The target is a CENP-V/GFA domain-containing protein from Fusarium.

Target sequence: MSSDDTKNEGTYEAGCHCGYIGLSVTLSPPLPEYKVLDCNCSICRRGGYLLVYPTHKQLTWHNGSDKRVSRYQFNTKTRDHMFCPKCGASIGIDFEKKRPDNPLYGISVRQFNNIDLDSLQYEKFDGMHELEPAVDLSGKETDAKTGEPTASSV

Starting binder sequence: QRDLVAEMLRISARFDGTYSSEVRRAMMEEGGLSRDEFKAALLEAADRGISPAFTHAYLHADDYQ

Predicted complex (target, then binder):
């Protein structure tokens, strides 16, 4: 049992639907005080991300799950979008390439076990209007006829 | 000395208490920050854990240029 009565934090078990990916996340402050980020940009909307930002030290992968996730990159390719290759569940984003000093994840609370998503506090981010459209989707996607990379839409 | 994160928080209160392009515009126009100085202020806000919106803005800074 954690002896965290003197600390303002919570630890949450999470994973994909099929059980292939599993992890524990520690947040300070705990939910629901920790505001969850809800961005409407093209990748966040499609992934259904509701993000919290643990450091790599605040996240423990279970059963080698860090090597089981599939990773997608686009545009600047500094963000690894992680998903389960078996059931497709969106896990989140690994920001180590963007910030190698004390790196962060962005983890979707949609994957947290036994949590009431309607009880949480959300902070909106208008990524559709604040972010430029992606210009390089070559996480290996190209136009089938030309071989050229395709742009994403908002 | 100037505390840019505290200034950014005060400005954000004028715009629903979160990050938006209005906060960026006000910091640059009223606060006199260059684009690079504003990106540095976002980095500091992210390091201090001010809010997820400012953390998200910093982590995607190269996507809104």
């Amino acid at each position: 049992m954690s002896s965290d009565d003197t600390k303002n934090e919570g630890t949450y078990e999470a994973g994909c639907h099929c059980g292939y990916i599993g992890l524990s996340v520690t947040l300070s402050p705990p939910l629901p005080e920790y505001k969850v980020l809800d961005c409407n940009c093209s990748i966040c909307r499609r992934g259904g991300y509701l993000l919290v930002y643990p450091t790599h030290k605040q996240l423990t992968w279970h059963n080698g799950s860090d090597k089981r996730v599939s990773r997608y990159q686009f545009n600047t390719k500094t963000r690894d979008h992680m998903f389960c290759p078996k059931c497709g569940a969106s896990i989140g984003i690994d920001f180590e390439k963007k910030r190698p000093d004390n790196p962060l994840y962005g983890i979707s609370v949609r994957q947290f076990n036994n949590i009431d998503l309607d009880s949480l506090q959300y902070e909106k981010f208008d990524g559709m209007h604040e972010l430029e459209p992606a210009v390089d989707l070559s996480g290996k996607e190209t136009d089938a006829k030309t071989g050229e990379p395709t742009a994403s839409s908002v | 000395q100037r505390d840019l994160v505290a200034e950014m928080l005060r400005i954000s209160a004028r715009f629903d208490g979160t990050y938006s392009s209005e906060v960026r515009r006000a910091m640059m126009e009223e606060g006199g920050l260059s684009r690079d100085e504003f990106k540095a202020a976002l980095l500091e806000a992210a390091d201090r854990g001010i809010s997820p919106a400012f953390t998200h803005a910093y982590l995607h800074a190269d996507d809104y240029q």

All structures and binding effects described here were computed, not measured, so however plausible they seem, they remain predictions.

## Step 1: G17E

The binder replacement G17E left the score about level with the starting design, which stayed the reference, the best design so far. G17 sat in a loop without steady target contact, and glutamate only grazed the target's D126.

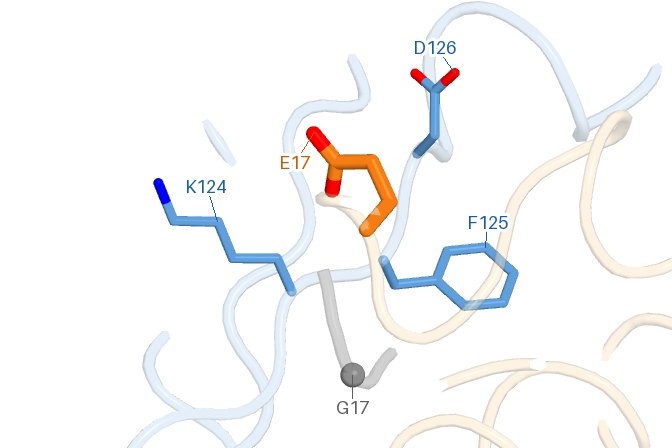
G17E near target K124, F125 and D126, with the old binder laid onto the new pose, the old side chain gray, the new one orange and target residues blue. In every panel, a dashed line is a polar contact in that particular model; the text counts only contacts that most of the models share.

## Step 2: G17D and D63N

Together, G17D and D63N were computed to be neutral and were not kept. Binder position 17 still made no steady contact. In helix 4, D63 had formed a salt bridge with target R79 and a backbone hydrogen bond with E132. The uncharged asparagine instead rested against R79 and hydrogen-bonded to target T76, which may have compensated.

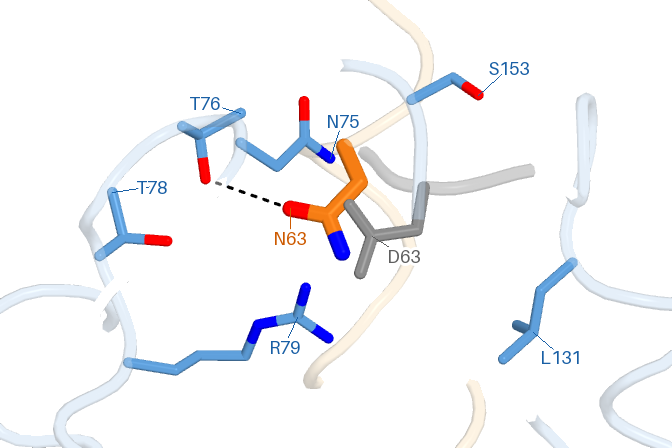
D63N with target T76, R79 and L131.

## Step 3: D62S

With D62S, the modelled interaction hardly changed, and the reference stood. This helix 4 position gave up its salt bridge to target K98, leaving serine to brush T76 and R79. The binder's R24 also lost its salt bridge to target E130, so neither charge pair appeared essential.

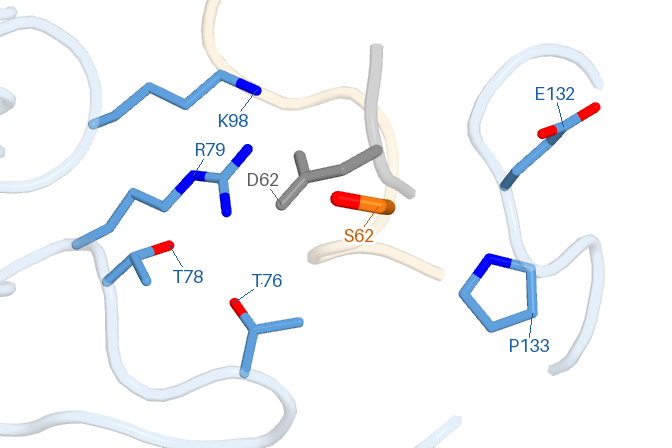
D62S with target T76, R79 and K98.

## Step 4: D47K

D47K, in helix 3, was neither superior nor inferior by the score and was set aside. Aspartate had paired with target R99, while lysine found no steady partner. Exposed salt bridges often contribute little because water competes for both charges, which may explain the tolerance.

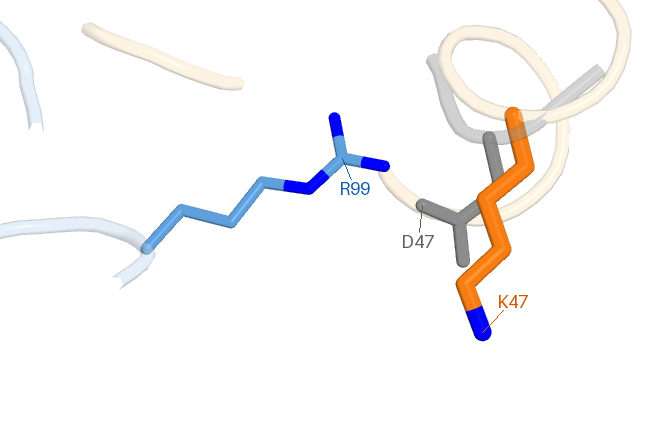
D47K with target R99.

## Step 5: Y58N

The modelled interaction got weaker with Y58N, so it was dropped. The helix 4 tyrosine had only skimmed target K98 and R99, yet the variant could not be placed confidently on the target. Such light contacts do not explain the loss, though asparagine's poor fit to helices might.

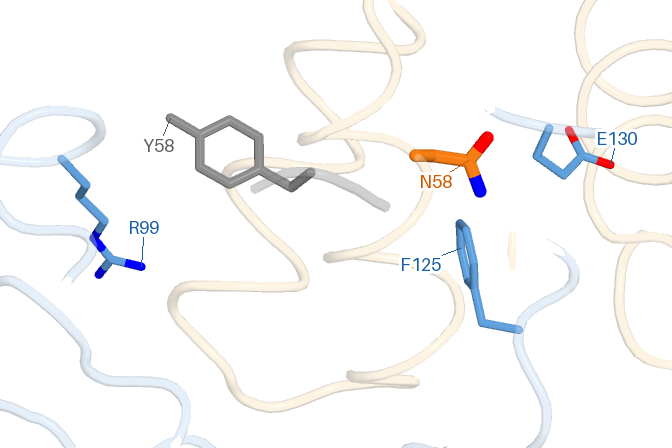
Y58N laid onto the earlier design's pose, with target R99, F125 and E130.

## Step 6: A53L and H60D

The pair A53L and H60D was computed to be unfavorable and was discarded. In helix 4, A53 had touched target E123 and bonded to it through the backbone, while H60 lay against target L131. No reliable pose emerged. Added bulk or a new negative charge beside a leucine could have been responsible, but the two were not separated.

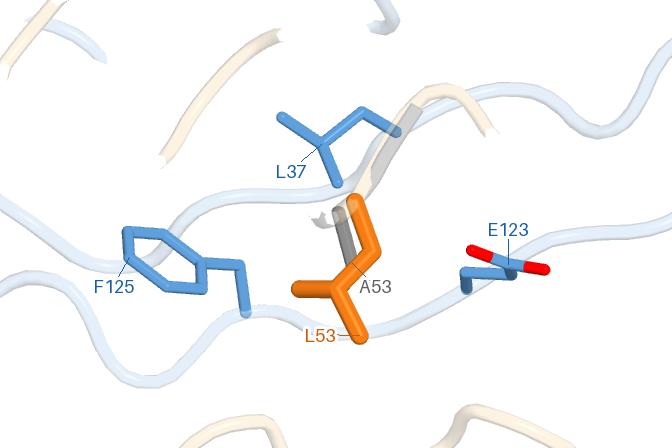
A53L with target L37, E123 and F125.

## Step 7: P52E

P52E proved inferior by the score, leaving the reference unchanged. The proline, early in helix 4, had nestled against target K35, L37 and Y53. The variant's pose was uncertain, but a charged glutamate plausibly suited this largely nonpolar patch poorly, especially with the target's acidic E123 nearby.

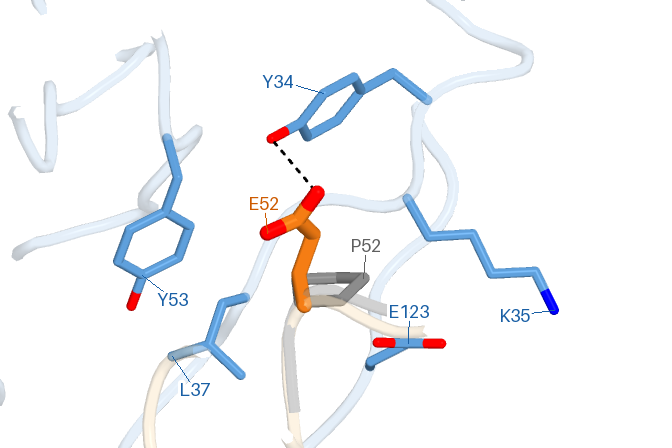
P52E with target K35, L37, Y53 and E123.

## Step 8: S21D

S21D weakened the modelled interaction and was rejected. In helix 2, serine had hydrogen-bonded to target E130 through both its side chain and its backbone. Aspartate yielded no trustworthy pose, probably because it set one negative charge against another.

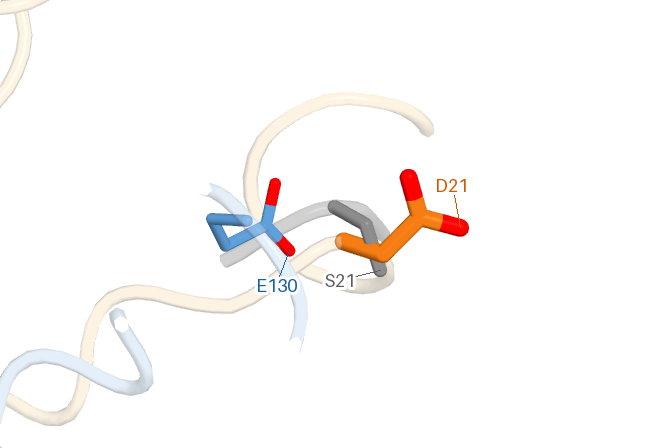
S21D with target E130.

## Step 9: Y58H

Y58H was far superior by the score and became the reference. Where tyrosine had made only glancing contact, histidine hydrogen-bonded to target R99, and the binder's P52 gained contact with target E123. The compact ring may have placed an acceptor where the arginine could use it. Given the asparagine result, being smaller and polar was apparently not enough.

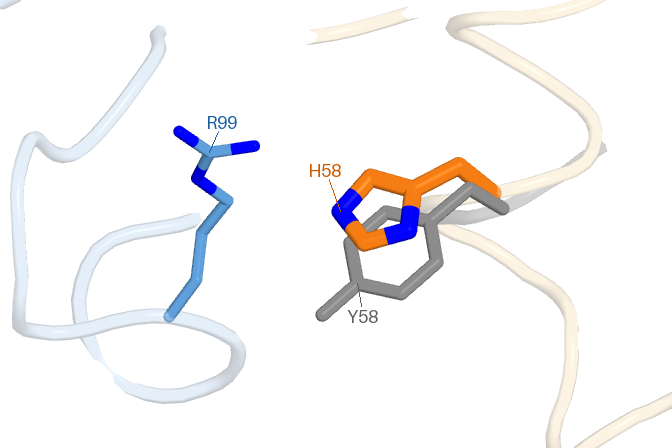
Y58H with target R99.

## Step 10: S51A and H58Q

Combining S51A with H58Q made the modelled interaction much weaker, and neither was retained. The binder's loop residue S51 had hydrogen-bonded to target E123, and H58 to target R99. Alanine lacks the hydroxyl, and glutamine is more flexible than a ring. With no dependable pose, the cost could not be assigned to either.

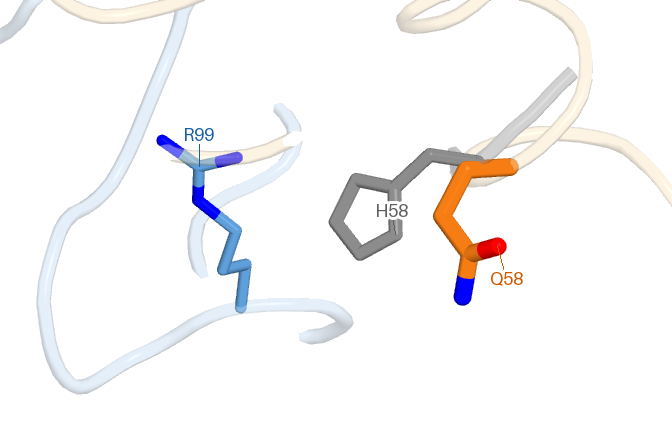
H58Q with target R99.

## Step 11: S21P

S21P was computed to be favorable and was carried forward. Serine's backbone hydrogen bond to target E130 disappeared, since proline has no amide hydrogen, but the ring settled against target H129 and E130. That fit, perhaps helped by a stiffer start to helix 2, seems to have outweighed the lost bond.

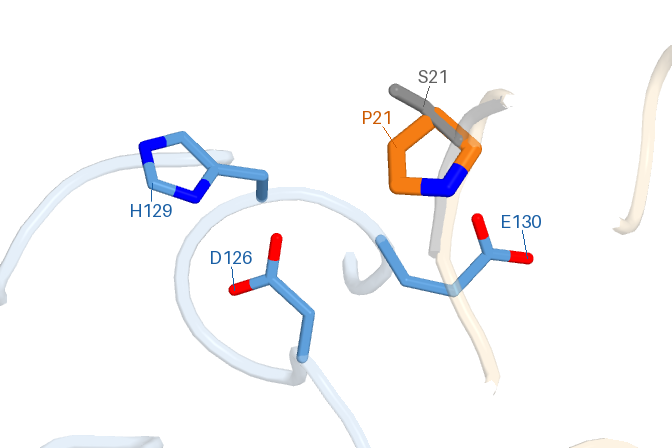
S21P with target D126, H129 and E130.

## Step 12: Y19F and A53Y

The score barely moved for Y19F with A53Y, and the reference held. In the binder's loop, F19 preserved tyrosine's backbone bonds to target K124 and D126 and its contact with F125 and E130, suggesting the hydroxyl was dispensable. The binder's new Y53 kept its backbone bond to target E123 and leaned against it, while binder A57 lost contact with target F125.

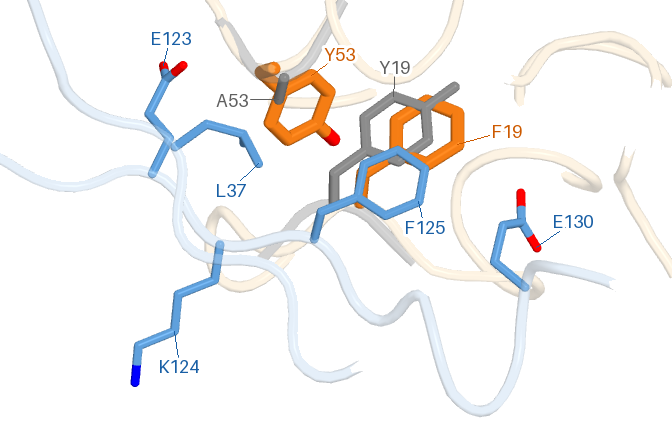
Y19F and A53Y with target E123, K124, F125 and E130.

## Step 13: L59F

L59F left the modelled interaction essentially as it was and was not adopted. In helix 4, leucine had lain against target Y53, F95, R99 and L104. Phenylalanine kept the last three and the backbone bond to R79, but traded Y53 for K98. The binder gained contacts nearby while H58 and H60 lost hydrogen bonds, so the changes may have cancelled.

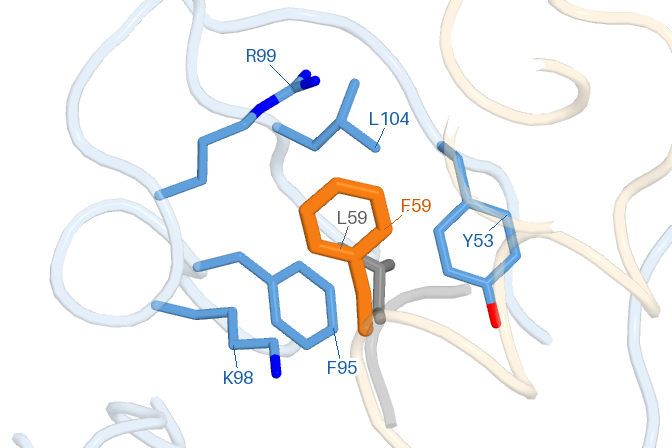
L59F with target Y53, F95, K98, R99 and L104.

## Step 14: S20I and P21M

S20I together with P21M was markedly inferior by the score and was abandoned. Binder S20 had hardly reached the target, whereas isoleucine pressed against target F125. Methionine restored a backbone bond to target E130 but lost proline's contact with H129. Meanwhile, binder G17 and Y19 both lost their backbone bonds to target K124, suggesting that the loop had been pulled off this strand.

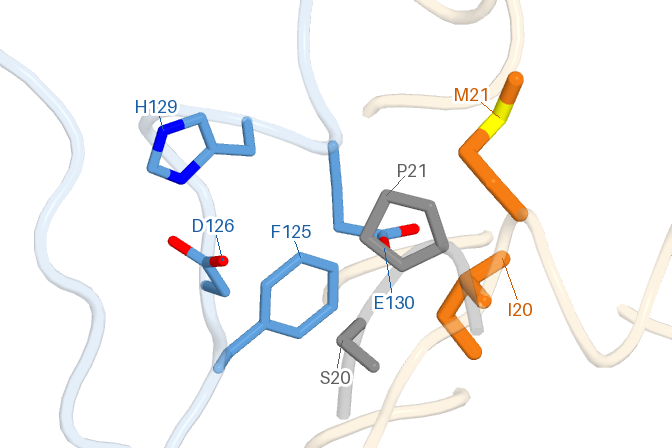
P21M and S20I with target F125, D126, H129 and E130.

## Step 15: Y19W and Y64F

The modelled interaction got stronger with Y19W and Y64F, which made the new reference. W19 retained tyrosine's contacts and added a hydrogen bond to target E130, plausibly through its indole NH. In the binder's tail, Y64 had only grazed target E130 and E132, but F64 lay against E130 and L131, and the neighboring Q65 also engaged L131. Either replacement, or both, could have supplied the gain.

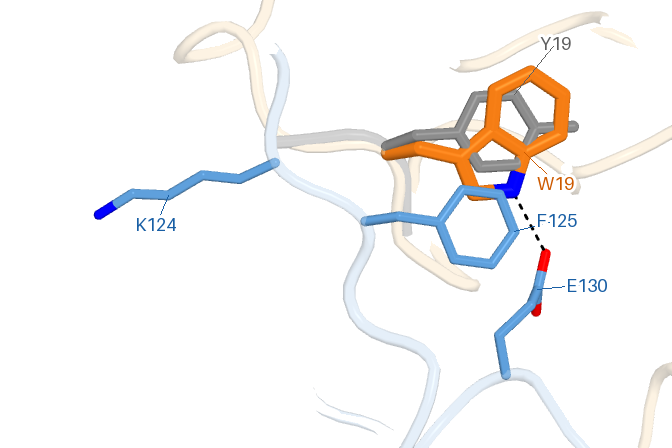
Y19W with target K124, F125 and E130.

## Step 16: P52A

P52A was computed to make little difference, so proline stayed. Alanine kept contact with target L37 and Y53, lost K35, and formed a backbone bond to E123 as the binder's S51 lost its own bond there. Unlike glutamate, a small nonpolar residue seemed adequate.

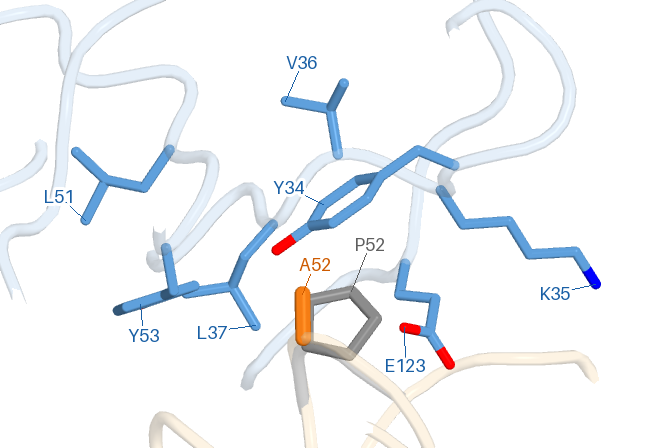
P52A with target K35, L37, Y53 and E123.

## Step 17: S20V and D62S

S20V with D62S was computed to be strongly unfavorable and went no further. Valine touched target F125, while the binder's W19 lost both that contact and its backbone bond to target K124. S62 swapped the salt bridge to target K98 for a hydrogen bond. Since D62S alone had been neutral in an earlier reference, valine was the likelier cause. As in step 14, a branched side chain at position 20 accompanied a disrupted loop.

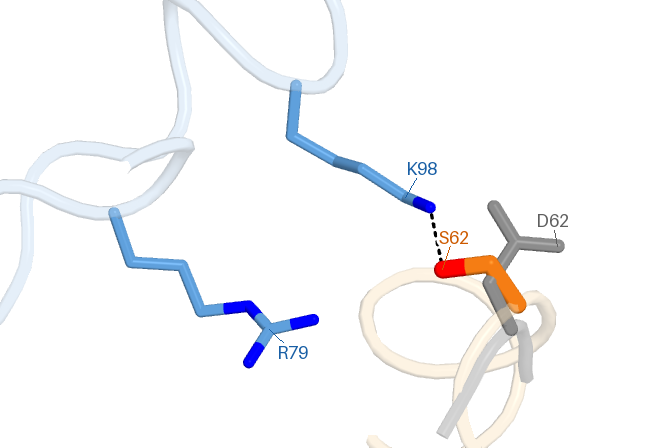
D62S with target R79 and K98.

## Step 18: P21K and A53W

By the score, P21K plus A53W was inferior, and the reference was retained. Lysine hydrogen-bonded to the backbone of target H129 and touched E130, but formed no salt bridge. Tryptophan bonded to the backbone of target K124, while binder positions 51 and 53 both lost their bonds to target E123. The new bonds apparently did not repay the lost ones or the missing proline.

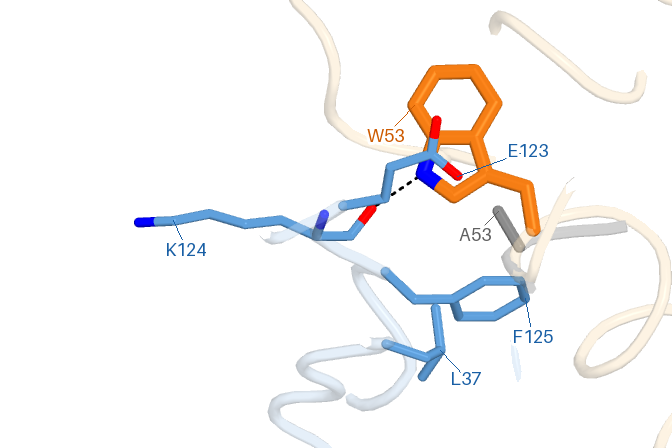
A53W with target L37, E123, K124 and F125.

## Step 19: S12L and F54L

S12L and F54L together were superior by the score and were kept. In helix 1, serine had made no steady target contact, and leucine only just reached target E123. Position 54, in helix 4, had no steady contact before or after, though binder P52 newly touched target V36. These contacts explain little, and the benefit may have come from the binder's own fold.

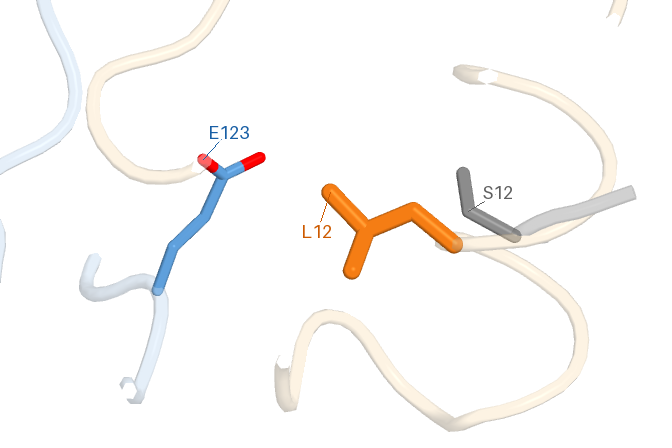
S12L with target E123.

## The final design

The last reference was the best overall and far superior to the start by the score, with a confidently predicted interface. It carried S12L, Y19W, S21P, F54L, Y58H and Y64F.

Final binder sequence: QRDLVAEMLRILARFDGTWSPEVRRAMMEEGGLSRDEFKAALLEAADRGISPALTHAHLHADDFQ

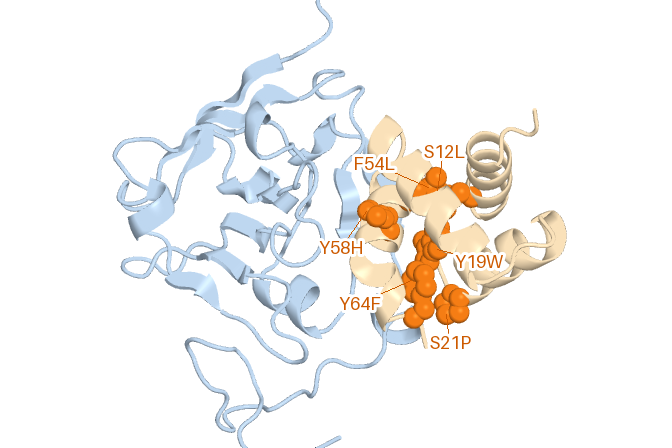
The final complex, with the target pale blue, the binder pale orange and side chains that differ from the start as orange spheres.

## What this target wants

The predictions favor a binder whose helix 4 covers the target's L37, Y53, F95, L104 and F125. That means a small nonpolar residue at binder position 52, a hydrophobic one at 59, and histidine at 58 to meet target R99. Binder T55, H56 and A57 also line this surface, though they were never varied.

They also favor a binder loop, positions 17 to 19, bonded through its backbone to target K124 and D126, with an aromatic residue at 19 against F125 and E130. The best design had tryptophan there, serine at 20, proline at 21 beside target H129, and phenylalanine at 64 against target L131.

The modelled salt bridges from binder positions 47, 62 and 63 appeared individually expendable. The predictions argue against acidic residues at 21 or 52 and asparagine at 58. On the less direct evidence of paired replacements, they also disfavor branched hydrophobic residues at 20, whose added contact came with lost backbone bonding to the target's strand.